# An 80-residue minibinder against DinB

The starting design is an 80-residue minibinder that rests its second and third helices, and the loop after them, against damage-inducible protein DinB. All structures here are modeled, so every effect on binding is a prediction, not a measurement.

Target sequence: MKDYMLKQFDYHAWANTRLFNRLKELPNYETIFNEQIQSVFPSIKDTFVHIYITDQVWLHILHGKSMSEVIQDREKLRKQIETKSLHELEKMFENMANQYKEFLSRIQDVNTVFVIENPYAGALDTSILELVQHVVNHGTYHRGNITAMIRQLGYSSTMMDFVLYLHMVQEEKELK

Starting design: SLSGEEALREYIRQLVAALRAGEPPEVPPAIYKNMQEDLKDVRDPGVLRKIQQVKEILYAEEFGEISPAEAADRLEALLQ

In silico complex, binder last:
Amino acid sequence: MKDYMLKQFDYHAWANTRLFNRLKELPNYETIFNEQIQSVFPSIKDTFVHIYITDQVWLHILHGKSMSEVIQDREKLRKQIETKSLHELEKMFENMANQYKEFLSRIQDVNTVFVIENPYAGALDTSILELVQHVVNHGTYHRGNITAMIRQLGYSSTMMDFVLYLHMVQEEKELK
Amino acid sequence: SLSGEEALREYIRQLVAALRAGEPPEVPPAIYKNMQEDLKDVRDPGVLRKIQQVKEILYAEEFGEISPAEAADRLEALLQ
Repeated sequence: MKDYMLKQFDYHAWANTRLFNRLKELPNYETIFNEQIQSVFPSIKDTFVHIYITDQVWLHILHGKSMSEVIQDREKLRKQIETKSLHELEKMFENMANQYKEFLSRIQDVNTVFVIENPYAGALDTSILELVQHVVNHGTYHRGNITAMIRQLGYSSTMMDFVLYLHMVQEEKELK
Repeated sequence: SLSGEEALREYIRQLVAALRAGEPPEVPPAIYKNMQEDLKDVRDPGVLRKIQQVKEILYAEEFGEISPAEAADRLEALLQ
């Protein structure tokens, strides 16, 4: 269970990195990154910013912060990020991924129940396993939106399927 | 039913105003809490369905999946 959870999060980080690498291959990629598109979020950058802020919210929840505390921090974080370049945001994702991996590596029981309070939905009894699954699913959902945005701008995206991740990890092990 | 519907419409207007004004993040939850208390005894399925829609819109905005402006627009559409 723990090893699979860690694999799922490693996939999430790998997929973010793959997509950043694809963007850096595009001509004028900083312009493309900021291009306004009528979509769920108004740009590729805004979509990545949303993924990042959401990942940070759940990291703080995993560390024991309340939902109300993390909501208050969201706007401060958004203001700090909105001036960042693609390269700066990529480094921020890498640092966040390292914080997640460090935290999750110390978890003894991924099924330990804890309670998240929400003013609209009420109390949720959940587990670290379920919250990590949410983080991974949420990232995959919005990376799909980014792929669609890249296509709308006239470029191909990149394959980020979990099965490709599994092939690449296996190939790395065989070379060692 | 009618008094419940009118109360719900007034709370929706308050939520729309708060979201469009950019009020602090604790304001919409406080309005929602008052709405729930005032409408706790409502049994009209149509009113209950709209209350559920209000909850889902506010939940999505809280998690950043939609903007405050989009949330306000969706809430306002419930008044039509």

The binder's Pro29, Tyr32, Lys55, Leu58 and Glu62 gather around Tyr120, on a DinB loop. Binder Phe63 lies against the target's Trp58 and Met67, while binder Glu65 hydrogen-bonds to the target's His50, His138 and His142. Each mutant is made from, and compared with, the reference, meaning the best design so far.

## Helix 2, the end of helix 3 and the loop

Is Glu26Asn, in helix 2, a predicted gain, a loss or neutral for binding? Neutral. The glutamate has no stable contact with DinB, and the asparagine only grazes the target's Gln72. The starting design remains the reference.

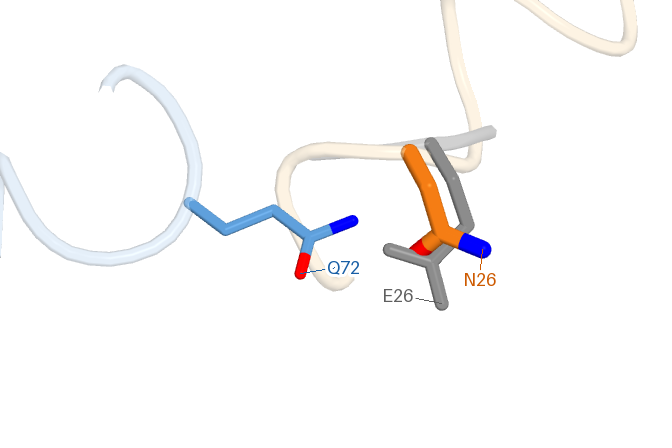
Glu26Asn beside DinB's Gln72, with the old side chain gray, the new one orange and the target blue. The close-ups each come from a single predicted structure, whose polar contacts are dashed; the text follows the consensus of the predictions, so the two can differ.

Does predicted binding drop with Phe63Met, at the end of helix 3? No, it climbs, and this mutant becomes the reference. The ring touches DinB's Trp58 and Met67, whereas methionine here touches only Trp58. A flexible chain may fit more comfortably, but the contacts alone do not explain the gain.

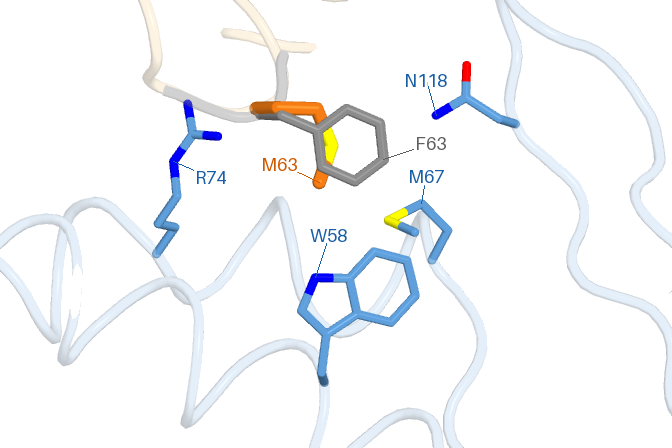
Phe63Met with DinB's Trp58 and Met67.

Does Glu65Val, in the loop, weaken or strengthen modeled binding? It weakens it greatly. Valine's side chain cannot hydrogen-bond to the three target histidines, and the binder can no longer be placed reliably on DinB.

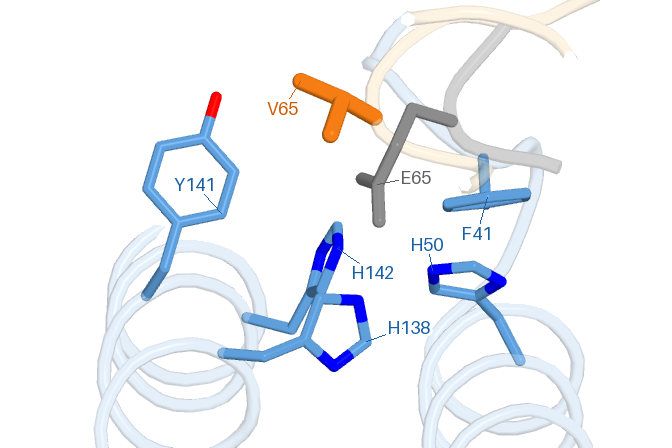
Glu65Val with DinB's His50, His138 and His142.

Is Glu26Asn with Pro29Val expected to strengthen binding? Yes, and both mutations enter the reference. Asn26 finds no lasting partner. Val29 keeps proline's packing against DinB's Pro119 and Tyr120 and adds a backbone hydrogen bond to Tyr120, while binder Lys33 now touches Pro119 and bonds to its backbone. Since Glu26Asn alone was neutral, valine is the likelier cause, perhaps because it has the backbone NH that proline lacks.

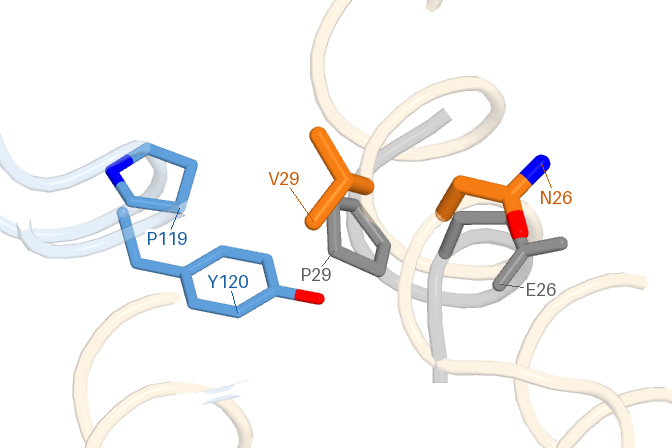
Pro29Val and Glu26Asn with DinB's Pro119 and Tyr120.

Does Val29Tyr with Lys55Trp help predicted binding, hurt it or neither? Neither. Tyr29 adds contact with DinB's Ser68, and Trp55, in helix 3, with its Ala121. However, position 29 loses its backbone bond and binder Lys33 lets go of Pro119, so gains and losses may cancel.

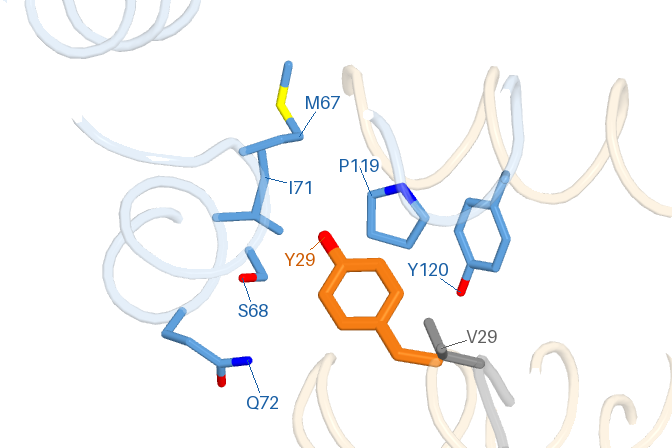
Val29Tyr with DinB's Ser68, Pro119 and Tyr120.

## The loop facing the histidines

How should we label Gly64His with Glu65Trp: gain, loss or neutral? A large loss in predicted binding. His64 leans on DinB's Arg74 and Trp65 on its Tyr141 and His142, but the hydrogen bonds to the histidines vanish, as does binder Lys33's hold on Pro119. Added bulk seems a poor substitute for those bonds.

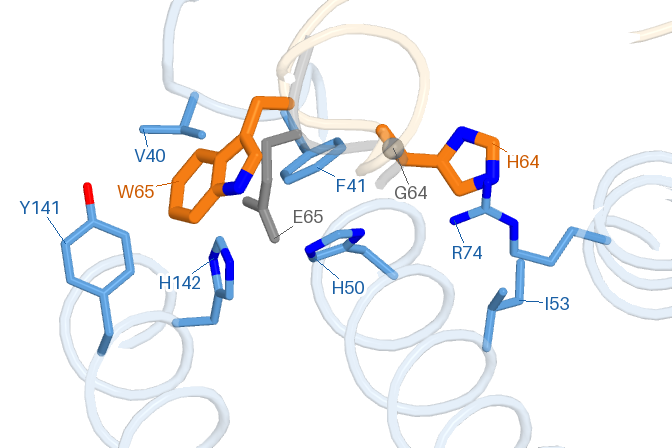
Glu65Trp and Gly64His with DinB's Arg74, Tyr141 and His142.

Does computed binding fall with Glu65Thr? Yes, steeply. Threonine merely brushes DinB's Phe41 and His50, and binder Met63 loses the target's Trp58. Although polar, threonine probably lacks the reach and charge to engage the histidines.

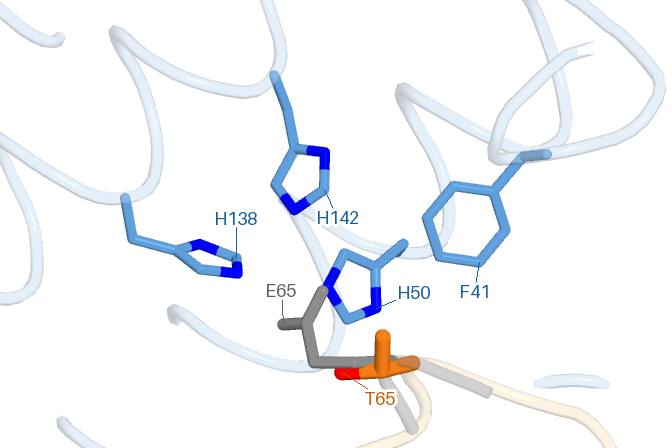
Glu65Thr with DinB's Phe41, His50, His138 and His142.

## The helices around DinB's Tyr120

Does Val29Ile with Glu62Leu weaken or strengthen predicted binding? Neither; it holds steady. Ile29 preserves valine's contacts, including the backbone bond. Leu62, in helix 3, still meets DinB's Ile71, Pro119 and Tyr120, though the hydrogen bond to its Asn118 goes, as does binder Met63's contact with Trp58. Position 62 apparently does not need a charge.

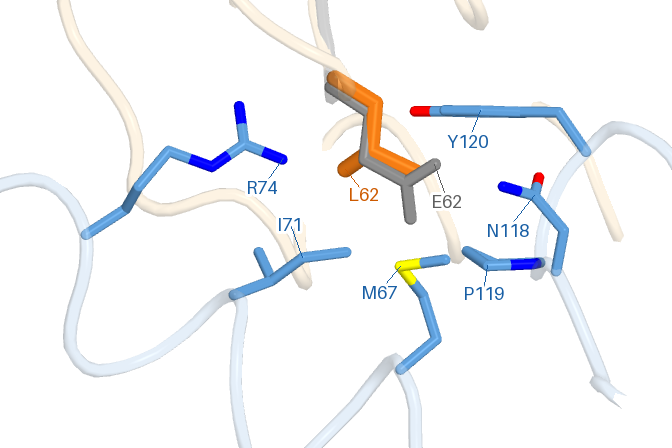
Glu62Leu with DinB's Ile71, Asn118, Pro119 and Tyr120.

Is Glu62Pro with Met63Ala likely to strengthen binding? No, it is predicted to weaken it severely. Pro62 gives up DinB's Ile71 and Asn118, Ala63 falls short of its Trp58 and Met67, and binder Lys33 and Lys55 lose contacts too. Proline may strain the helix while alanine leaves a gap, but their effects cannot be separated.

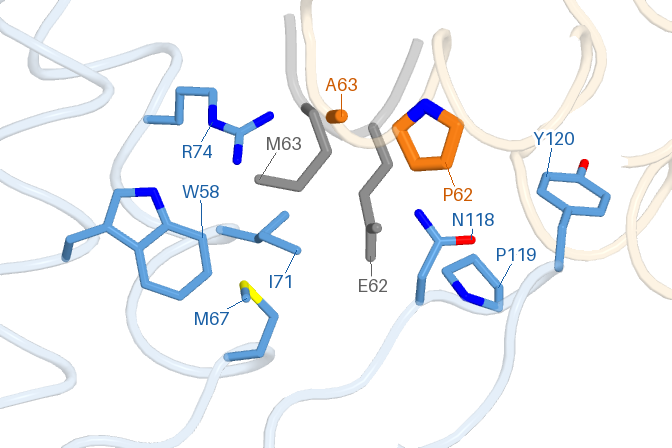
Glu62Pro and Met63Ala with DinB's Trp58, Met67 and Ile71.

How does Tyr32Phe, in helix 2, rate: helpful, harmful or neutral? Neutral for modeled binding. Either ring rests against DinB's Tyr120, which suggests that the hydroxyl contributes little.

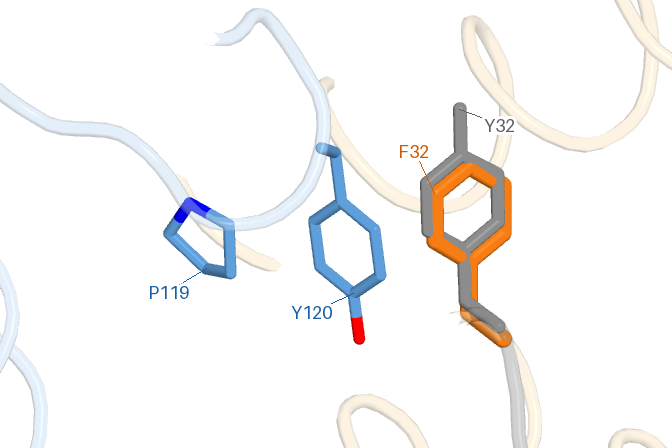
Tyr32Phe with DinB's Pro119 and Tyr120.

Is Leu58Met with Glu62Tyr, both in helix 3, a gain, a loss or neutral? A gain in predicted binding, and the pair joins the reference. Met58 touches DinB's Tyr120 just as leucine does. Tyr62 trades the hydrogen bond to the target's Asn118 for packing against Asn118 and Met67, and keeps its other contacts. Binder Met63 loses Trp58, but binder Pro25 settles against the target's Ile71 and Gln72, and Asn26 gains a backbone bond to Gln72. The broad ring plausibly covers this largely nonpolar patch better, although neither mutation is tested alone.

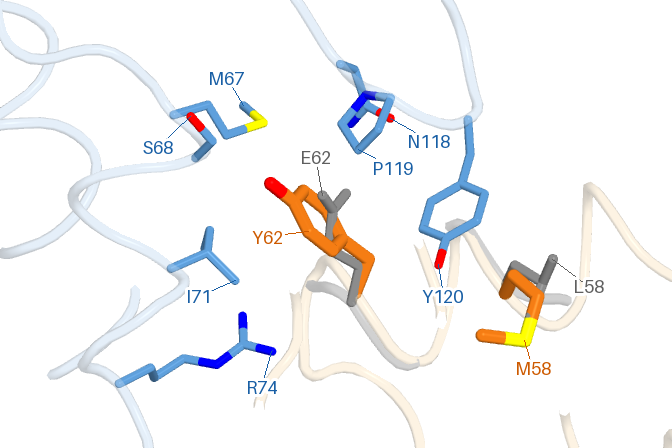
Glu62Tyr and Leu58Met with DinB's Met67, Ile71, Asn118 and Tyr120.

Does expected binding drop with Val29Asn and Met63Trp? Yes, sharply. Asn29 adds a hydrogen bond to DinB's Tyr120, and Trp63 spreads beyond its Met67 to Thr54, Val57 and Trp58. Yet binder Asn26 loses its backbone bond and packing with Gln72, and Lys33 its bond to Pro119. Tryptophan may wedge the binder out of position, or asparagine may be costly to bury.

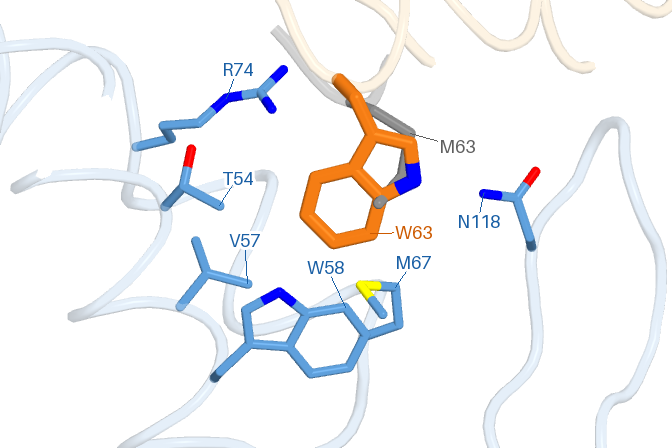
Met63Trp with DinB's Thr54, Val57, Trp58 and Met67.

Which way does Val29Leu with the reversion Met58Leu move predicted binding? It weakens it. Both leucines still touch DinB's Tyr120, but position 29 loses its backbone bond, binder Pro25 leaves the target's Ile71 and Gln72, and Asn26 loses its backbone bond to Gln72. Helix 2 may sit less well, though either mutation could be responsible.

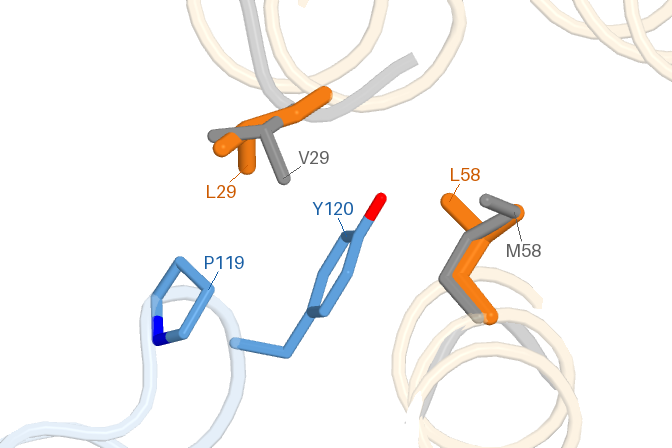
Val29Leu and Met58Leu with DinB's Pro119 and Tyr120.

## Across the Tyr120 patch and the histidine cluster

Should we expect Val29Met with Glu65His to strengthen binding? No, the prediction is much weaker binding. Met29 retains valine's packing without its backbone bond, His65 only skims DinB's His50, and binder Asn26 parts from the target's Gln72. Given the single mutants at position 65, the missing carboxylate is the main suspect.

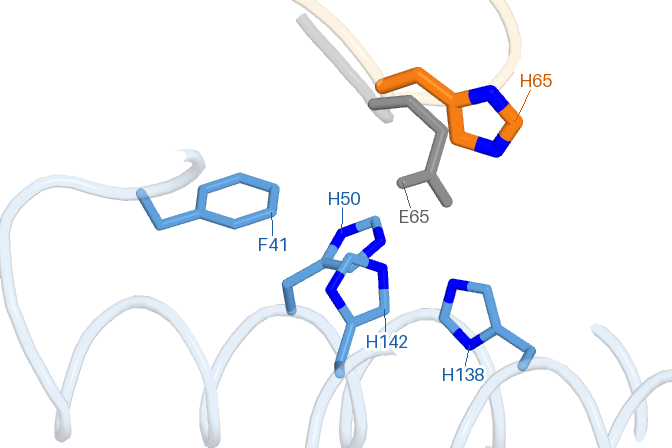
Glu65His with DinB's His50, His138 and His142.

Does Tyr32Trp with Lys55Leu help, hurt or make no difference? It makes little difference to computed binding. Both new side chains stay against DinB's Tyr120. Trp32 bonds to the backbone of the target's Pro119 as binder Lys33 releases it, so one bond may replace the other.

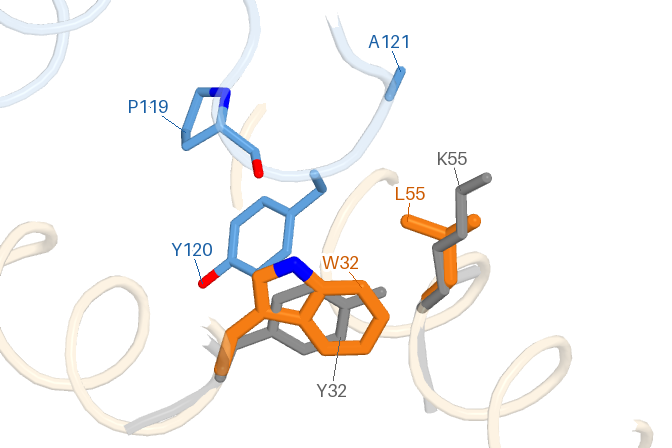
Tyr32Trp and Lys55Leu with DinB's Pro119, Tyr120 and Ala121.

Would you call Val29Leu with Glu65Gln a gain, a loss or neutral? A large predicted loss of binding. Leu29 again lacks the backbone bond, and binder Asn26 loses DinB's Gln72. Glutamine is about glutamate's size, yet makes only glancing contact with the target's Phe41 and His50. This points to a need for charge, though Leu29 may share the blame.

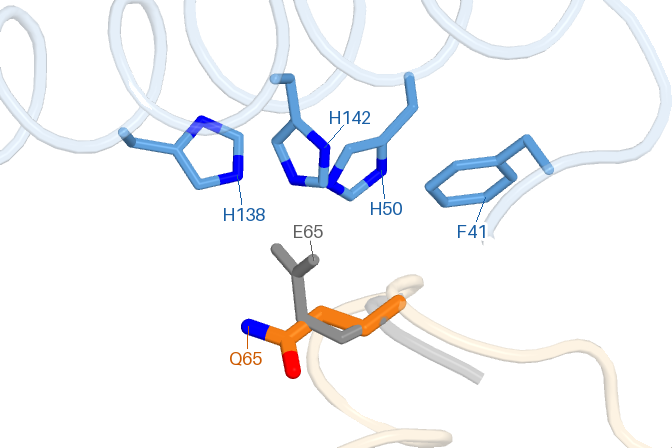
Glu65Gln with DinB's Phe41, His50, His138 and His142.

Does modeled binding decline with Pro28Phe and Glu65Thr? Yes, by a wide margin. Position 28, in helix 2, hardly reaches DinB's Tyr120 with either residue. Thr65 forfeits the histidine bonds, and binder Pro25 and Asn26 loosen their hold on the target's Gln72. Glu65Thr alone was already very costly, so it could account for the result.

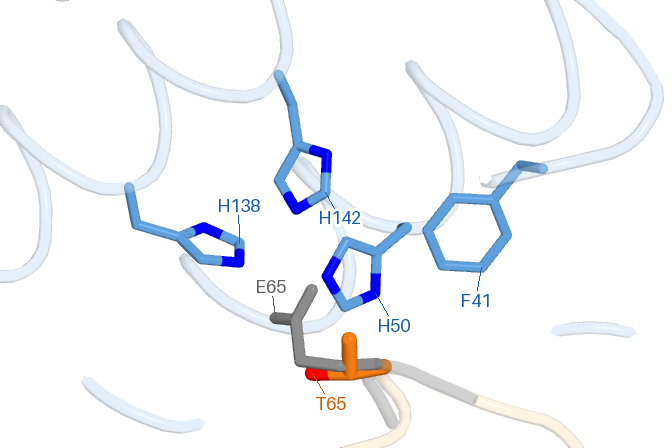
Glu65Thr with DinB's Phe41, His50, His138 and His142.

## The whole interface

The best design carries Glu26Asn, Pro29Val, Leu58Met, Glu62Tyr and Phe63Met. It is predicted to bind far better than the starting design, and its interface is modeled with confidence.

Final design: SLSGEEALREYIRQLVAALRAGEPPNVPVAIYKNMQEDLKDVRDPGVLRKIQQVKEIMYAEYMGEISPAEAADRLEALLQ

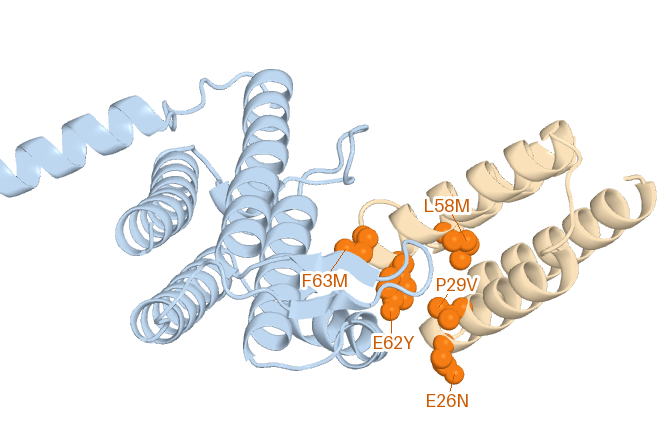
The final complex, with DinB pale blue, the binder pale orange and side chains that differ from the start as orange spheres.

What, then, does DinB want from a binder? Above all, the predictions favor glutamate at binder position 65, bonded to the target's His50, His138 and His142. Every mutant with valine, threonine, tryptophan, histidine or glutamine there fares far worse.

Around the target's Pro119 and Tyr120, they favor a nonpolar, beta-branched residue at binder position 29, valine or perhaps isoleucine, along with the pairing of Met58 and Tyr62. All three aromatic residues tried at position 32 appear acceptable, and position 55 seems tolerant. Binder Pro25, Asn26 and Lys33 add supporting contacts that shift with mutations elsewhere.

At binder position 63, the predictions favor flexible methionine. They disfavor Pro62 with Ala63, which strips away packing, and Asn29 with Trp63, which adds local contacts while losing bonds elsewhere in the interface.